Scientist: The target is a solute-binding protein family 3/N-terminal domain-containing protein from Gammaproteobacteria.

Target sequence: MRTLLALLFLLMAPANASTEIRVGVHNFPPYFVVKGDNTCGGEAVELTRNILQTDTITVRAVCATPARLFKMLSRGEVDLTINIKQTKTLPNNVSFINPPYAQLSLVLLTYNNQSTALTSLQQPTIAAIRGFDYLGQRQILSERGFLLIDLPDSIDAIKMFVKGRSNGLLTYEAPFSFYLAQQPPQLTQRYQRQLLEYIDAYYVISDQSLHKLYISTTLSDYAATKQLRYFTQ

Starting minibinder: MEKTPEEKLFDFFIRAADEIDDPASLMYLHIAVNAVLDKGPDAYELLAEGKKYLTPENYEDFKKVALAYLAE

This is the structural model for those sequences.
Amino acid sequence: MRTLLALLFLLMAPANASTEIRVGVHNFPPYFVVKGDNTCGGEAVELTRNILQTDTITVRAVCATPARLFKMLSRGEVDLTINIKQTKTLPNNVSFINPPYAQLSLVLLTYNNQSTALTSLQQPTIAAIRGFDYLGQRQILSERGFLLIDLPDSIDAIKMFVKGRSNGLLTYEAPFSFYLAQQPPQLTQRYQRQLLEYIDAYYVISDQSLHKLYISTTLSDYAATKQLRYFTQ
Amino acid sequence: MEKTPEEKLFDFFIRAADEIDDPASLMYLHIAVNAVLDKGPDAYELLAEGKKYLTPENYEDFKKVALAYLAE
Repeated sequence: MRTLLALLFLLMAPANASTEIRVGVHNFPPYFVVKGDNTCGGEAVELTRNILQTDTITVRAVCATPARLFKMLSRGEVDLTINIKQTKTLPNNVSFINPPYAQLSLVLLTYNNQSTALTSLQQPTIAAIRGFDYLGQRQILSERGFLLIDLPDSIDAIKMFVKGRSNGLLTYEAPFSFYLAQQPPQLTQRYQRQLLEYIDAYYVISDQSLHKLYISTTLSDYAATKQLRYFTQ
Repeated sequence: MEKTPEEKLFDFFIRAADEIDDPASLMYLHIAVNAVLDKGPDAYELLAEGKKYLTPENYEDFKKVALAYLAE
């Protein structure tokens, strides 16, 4: 009796292991957050998990810099991420999901009282993310005599500027506002913002993903059912 | 996962930029690192100028990461 029940339980054991969907995460808070202990999360990971995760499907965040992440995306080593369509370093073998995830605001940051000195310095510097064209703003600023300083991700570029190691910062507002919210309130009044552009960011799916159809269909159905203009609202 | 030569160059750049208070040395660092990242025609010449602007320790560190990156 006990040996027959043990054999029945072994025969009735789950036939399949949990499927893993990998979300590529680069440090772009609050949407994507990379912590000091190499853990990854953020609002976009939680939303994606809520939409895609089931009893048999696990959604896991994979931390990488943008450059490394795009290589992983092209190889199917991550299944999806979030980015703007105009990122020139995105691989060609990806698909974008409508509607957009969020609207981003591209801004130029300078110091108060430094904005008049920024244009009068022999060659003022602007921190930026390597490989980001910023909708042509990199070229425009370079032609105006600014030296663009490449950093590997958004938080590194922000820190370069906030620590006074560049004269300006070309960034999206969301990660800058997130960084400042963790700083003493006195620091929030030191900066001037110039809005340059609005642009939409999208879910980006690897064409090499074995889960591409599930991901695209499930994300699209979620947005349609809720009549979303953006996944963030 | 092992850091790439590019990632090691950025680690050096971020650390060195945080340490340097002299404006001329910081401007040198910005110009030289970006010339190396872009593999520009002046990259080796600008790297060598680091003797003038960097501490001996930072110059040896820069030379190590920059030459590894340029060799790719």

Colleague: Every structure and binding outcome here is computed rather than measured.

Scientist: With the starting binder as the baseline, is predicted binding tighter or looser after p.Phe10His/p.Asn34Gln?

Colleague: Looser. In the binder's first helix, Phe10 rests against target Arg130, Asp150, Leu151 and Pro152, while histidine keeps only Arg130 and Pro152. In the second helix, Gln34 hydrogen-bonds to target Asp150, which asparagine only grazes. The lost packing may outweigh that gain.

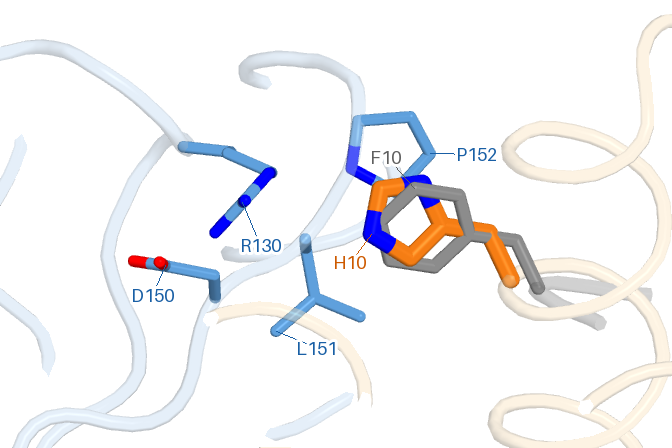
Binder p.Phe10His beside target Arg130, Asp150, Leu151 and Pro152, with the old side chain gray, the new one orange and target residues blue. In every panel, a dashed line is a polar contact in that particular model; the text goes by what most predictions agree on, which may be fewer bonds.

Scientist: Would the binder be expected to bind better or worse after p.Phe10His/p.His30Phe?

Colleague: Much worse, apparently. His10 now packs only against target Pro152. In the second helix, Phe30 preserves histidine's packing with target Thr125 and Ile149, but its nonpolar ring cannot hydrogen-bond to the backbone of target Arg165. Either loss could matter.

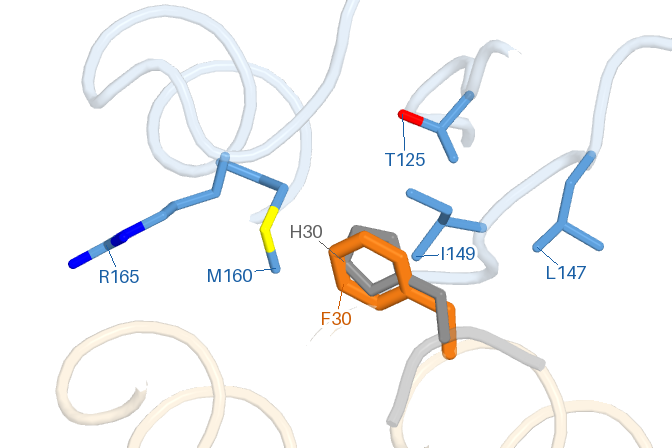
Binder p.His30Phe with target Thr125, Leu147, Ile149, Met160 and Arg165.

Scientist: True or false: p.Met27Leu/p.Asp61Glu is predicted to favor binding over the baseline.

Colleague: False; it should be about unaffected. Leucine leans on target Gln123 from the second helix as methionine does, and position 61, in the fourth helix, makes no lasting contact with either acid. The baseline stays.

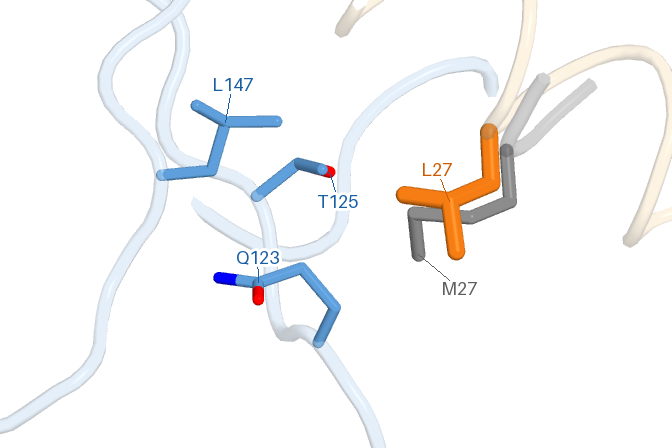
Binder p.Met27Leu with target Gln123, Thr125 and Leu147.

Scientist: Does p.Phe10Ile/p.Asp18Gly retain, exceed or fall short of the baseline's predicted binding?

Colleague: It falls far short, with no reliable placement on the target. Isoleucine lacks Phe10's broad ring, and glycine removes the first-helix aspartate that forms a salt bridge with target Lys163. Glycine may also loosen that helix.

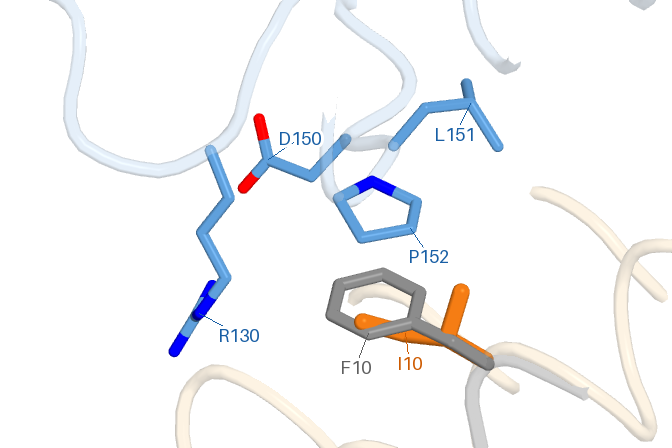
Binder p.Phe10Ile, laid onto the baseline's pose, with target Arg130, Asp150, Leu151 and Pro152.

Scientist: Tighter or looser modelled binding after p.Ile31Lys?

Colleague: Tighter, so this variant becomes the baseline. In the second helix, isoleucine brushes target Leu147, and lysine brushes both Leu147 and Gln123. Such faint contacts don't explain the gain, though a flexible, charged side chain may suit this edge of the interface.

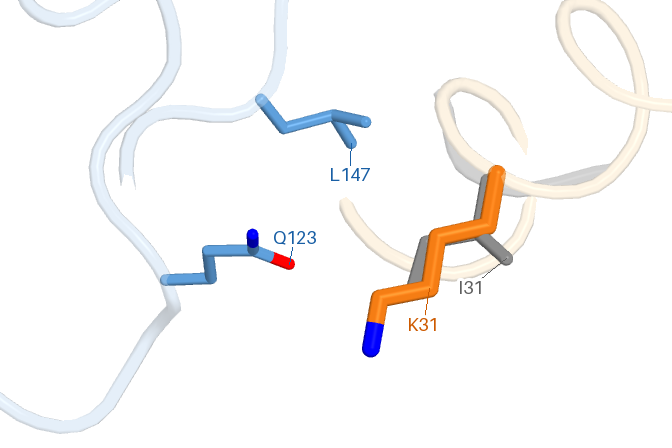
Binder p.Ile31Lys with target Gln123 and Leu147.

Scientist: Should p.Ile20Gln/p.Asp21Trp bind better or worse?

Colleague: Far worse, in the prediction, and its position on the target is uncertain. Both residues lie in the loop after the first helix, where Ile20's backbone hydrogen-bonds to target Arg165 and Asp21 skims it. Glutamine has the same backbone groups, so perhaps the new side chains reshape the loop.

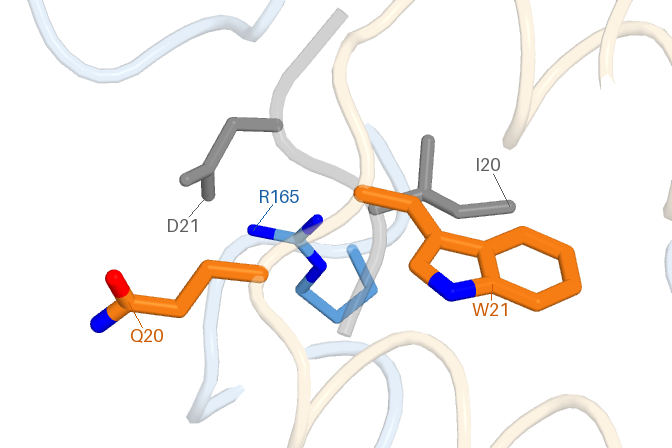
Binder p.Ile20Gln/p.Asp21Trp, laid onto the baseline's pose, with target Arg165.

Scientist: True or false: p.Phe10Ile/p.Asp18Asn would favor computed binding.

Colleague: False; it would strongly disfavor it, leaving no trustworthy pose. Binder Asp18 only grazes target Lys163 and Arg165 in this baseline, and asparagine is a mild replacement. Suspicion falls on losing Phe10's ring again, although the pair doesn't isolate that.

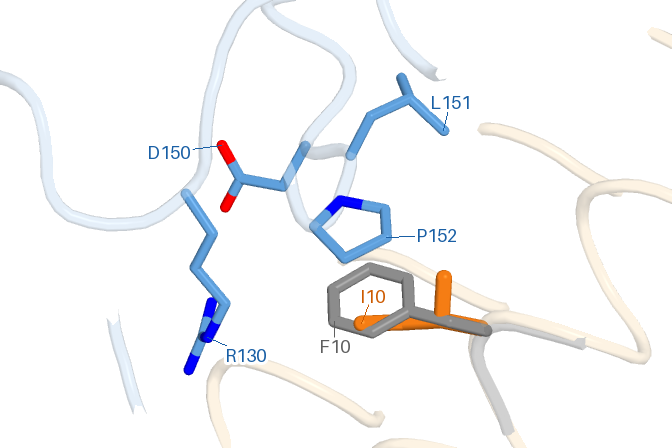
Binder p.Phe10Ile, overlaid on the baseline's pose, with target Arg130, Asp150, Leu151 and Pro152.

Scientist: Is p.Leu37Asp/p.Tyr69Trp predicted to match, exceed or fall short of the baseline?

Colleague: It falls short. In the second helix, Asp37 gains a salt bridge to target Arg130 but loses leucine's backbone hydrogen bond to it. Binder Asp38 gives up its own bridge to Arg130, and Phe10 slips off target Leu151, despite some new packing elsewhere. Either ring at fourth-helix position 69 hardly reaches Arg130. The new bridge seems merely to replace an existing one.

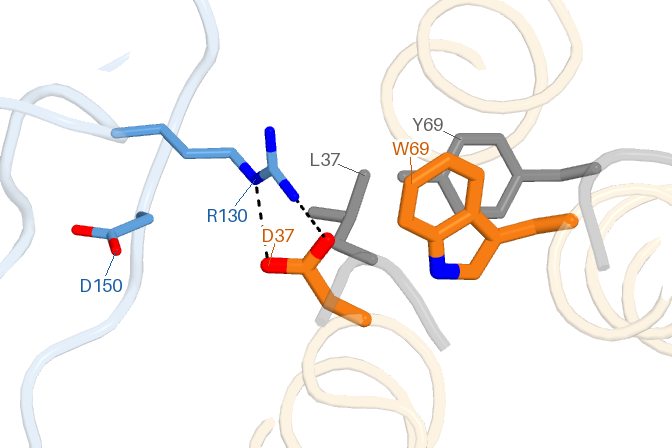
Binder p.Leu37Asp/p.Tyr69Trp with target Arg130 and Asp150.

Scientist: Do we expect tighter or looser binding with p.Ile20Tyr/p.Leu26Tyr?

Colleague: Much looser, and the complex is no longer well defined. Loop residue Ile20 and second-helix Leu26 both meet target Arg165, through a backbone hydrogen bond and packing respectively. The bulky tyrosines may crowd that spot.

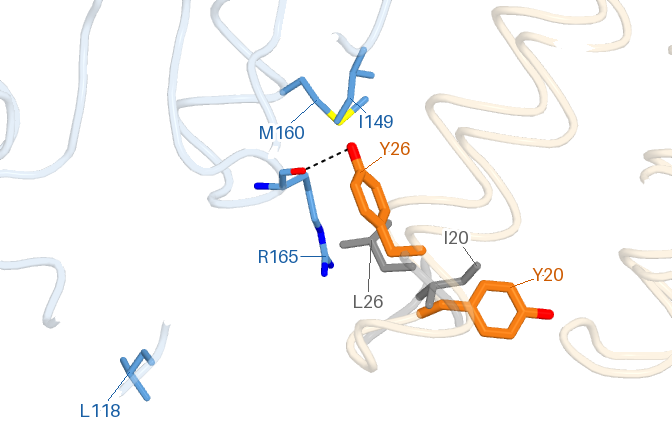
Binder p.Ile20Tyr/p.Leu26Tyr with target Leu118, Ile149, Met160 and Arg165.

Scientist: Would p.Phe10His alone make predicted binding better or worse?

Colleague: Far worse. Histidine holds on to target Pro152 but loses Arg130, Asp150 and Leu151, and new contacts from binder Pro23 and Asn34 don't compensate. This isolates position 10, where the patch appears to need a broad, nonpolar ring.

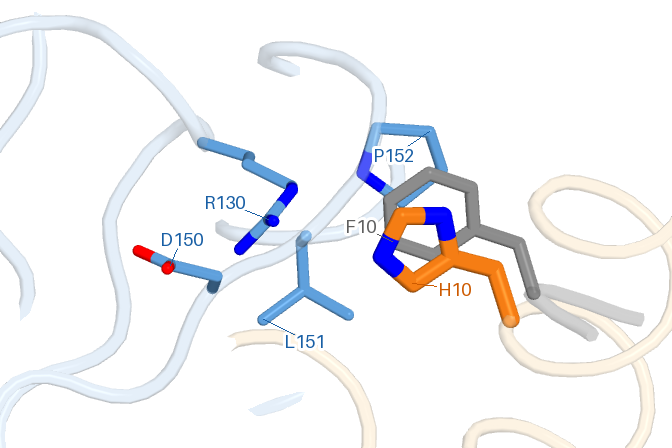
Binder p.Phe10His with target Arg130, Asp150, Leu151 and Pro152.

Scientist: True or false: the predictions favor binding with p.Pro23Leu.

Colleague: False; they strongly disfavor it. Proline lightly touches target Gln122 and leucine lightly touches target Ala117, which explains little. Proline's rigid ring may help set the start of the binder's second helix.

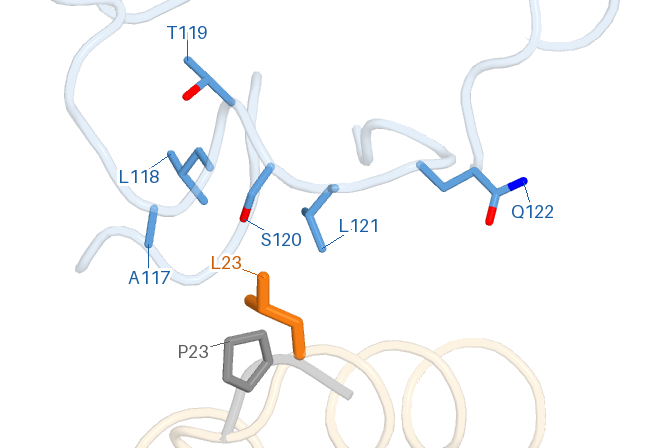
Binder p.Pro23Leu with target Ala117, Leu118, Thr119, Ser120, Leu121 and Gln122.

Scientist: Does p.Glu6Asn/p.Ala17Phe keep, exceed or fall short of the baseline's modelled binding?

Colleague: It falls far short and finds no convincing pose. Both sites are in the first helix. Asparagine lacks the charge for Glu6's salt bridge to target Arg130. Ala17 nestles against target Met160 while its backbone hydrogen-bonds to target Arg165, so phenylalanine may not fit.

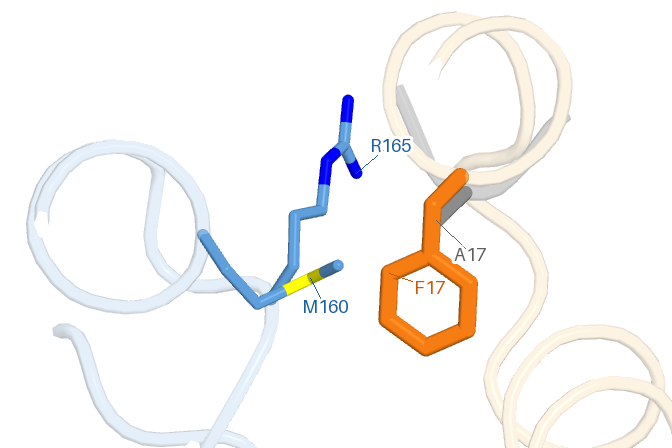
Binder p.Ala17Phe with target Met160 and Arg165.

Scientist: Is binding computed to be tighter or looser after p.Lys31Glu/p.Leu37Val?

Colleague: Much looser. Glu31 keeps lysine's faint contacts but reverses the charge. Val37 still packs against target Arg130, yet the backbone hydrogen bond goes, as does binder Asp38's salt bridge. Binder Ile14 also leaves target Pro152. Valine is a poorer helix former than leucine, but either substitution could be responsible.

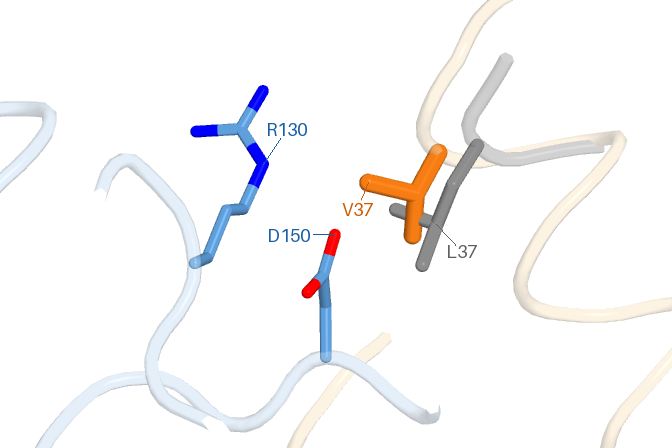
Binder p.Leu37Val with target Arg130 and Asp150.

Scientist: Better or worse expected binding after p.Glu2Ile/p.Ala24Gly?

Colleague: Neither, it should be similar. Position 2, in the binder's N-terminal tail, only skims target Arg68 either way, and position 24 in the second helix has no persistent contact. Neither substitution is kept.

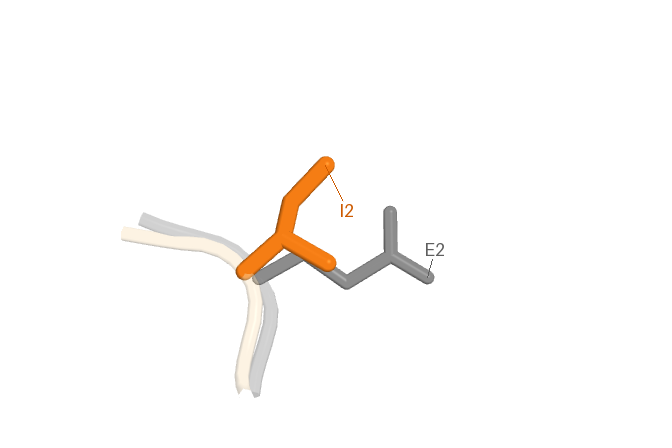
Binder p.Glu2Ile, with no target residue close enough to be drawn.

Scientist: True or false: p.Lys31Ala should favor binding relative to the baseline.

Colleague: False; it is predicted to disfavor it. Alanine still grazes target Leu147 but no longer reaches Gln123. With isoleucine also trailing lysine, length or positive charge probably helps, though the contacts can't say which.

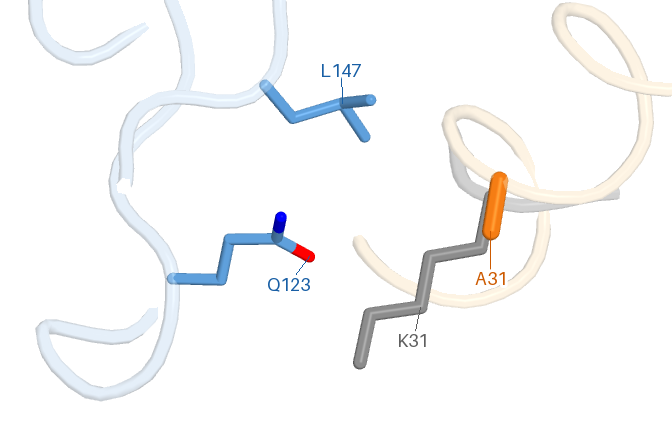
Binder p.Lys31Ala with target Gln123 and Leu147.

Scientist: Does p.Asn34Gln/p.Leu67Glu retain, exceed or fall short of the baseline's predicted binding?

Colleague: It exceeds it and becomes the baseline. Asn34 only brushes target Leu147, Leu148 and Asp150, whereas the longer glutamine packs against Asp150 and hydrogen-bonds to its side chain and backbone, this time with binder Phe10 intact. Position 67, in the fourth helix, has no stable contact before or after. Gln34 is the likelier contributor, but it isn't tested alone.

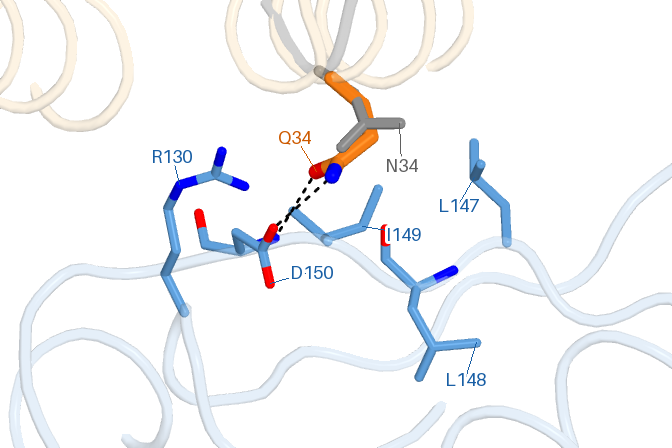
Binder p.Asn34Gln with target Arg130, Leu147, Leu148, Ile149 and Asp150.

Scientist: Which design comes out best overall?

Colleague: The one carrying p.Ile31Lys/p.Asn34Gln/p.Leu67Glu, which is predicted to bind far better than the start, with a confidently modelled interface.

Its sequence: MEKTPEEKLFDFFIRAADEIDDPASLMYLHKAVQAVLDKGPDAYELLAEGKKYLTPENYEDFKKVAEAYLAE

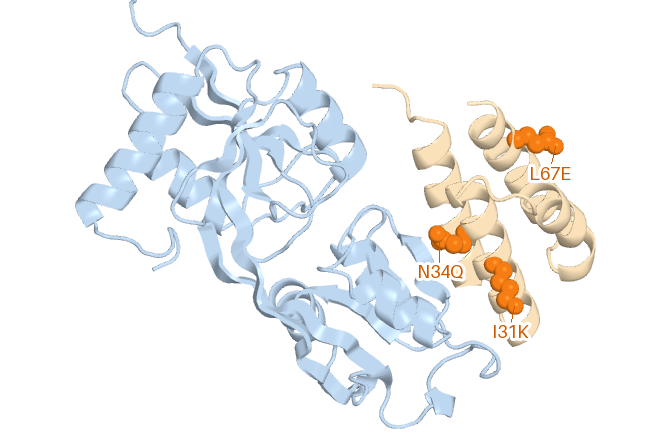
The whole final complex, with the target pale blue, the binder pale orange and side chains that differ from the start as orange spheres.

Scientist: What does this target want from a binder?

Colleague: The predictions favor a nonpolar first-helix face, with binder Phe10, Phe13, Ile14 and a small Ala17 covering target Ile149, Leu151, Pro152 and Met160. Around target Arg165, they favor backbone hydrogen bonds from binder Ala17, Asp18 and Ile20, packing from Leu26, and a hydrogen-bonding ring at His30.

Along the second helix, the favored design has Pro23 at the start, a long, positive Lys31, Gln34 reaching target Asp150, and Leu37 against target Arg130. Binder acids Glu7, Asp18 and Asp38 pair with target Arg68, Lys163 and Arg130 respectively. Binder positions 2, 24, 27 and 61 tolerate the substitutions tried.

The clearest things to avoid are replacing Phe10 or Pro23 and trimming Lys31 to alanine. Less certainly, since those substitutions come in pairs, the predictions also disfavor bulky rings near target Met160 and Arg165, and aspartate or valine in place of binder Leu37.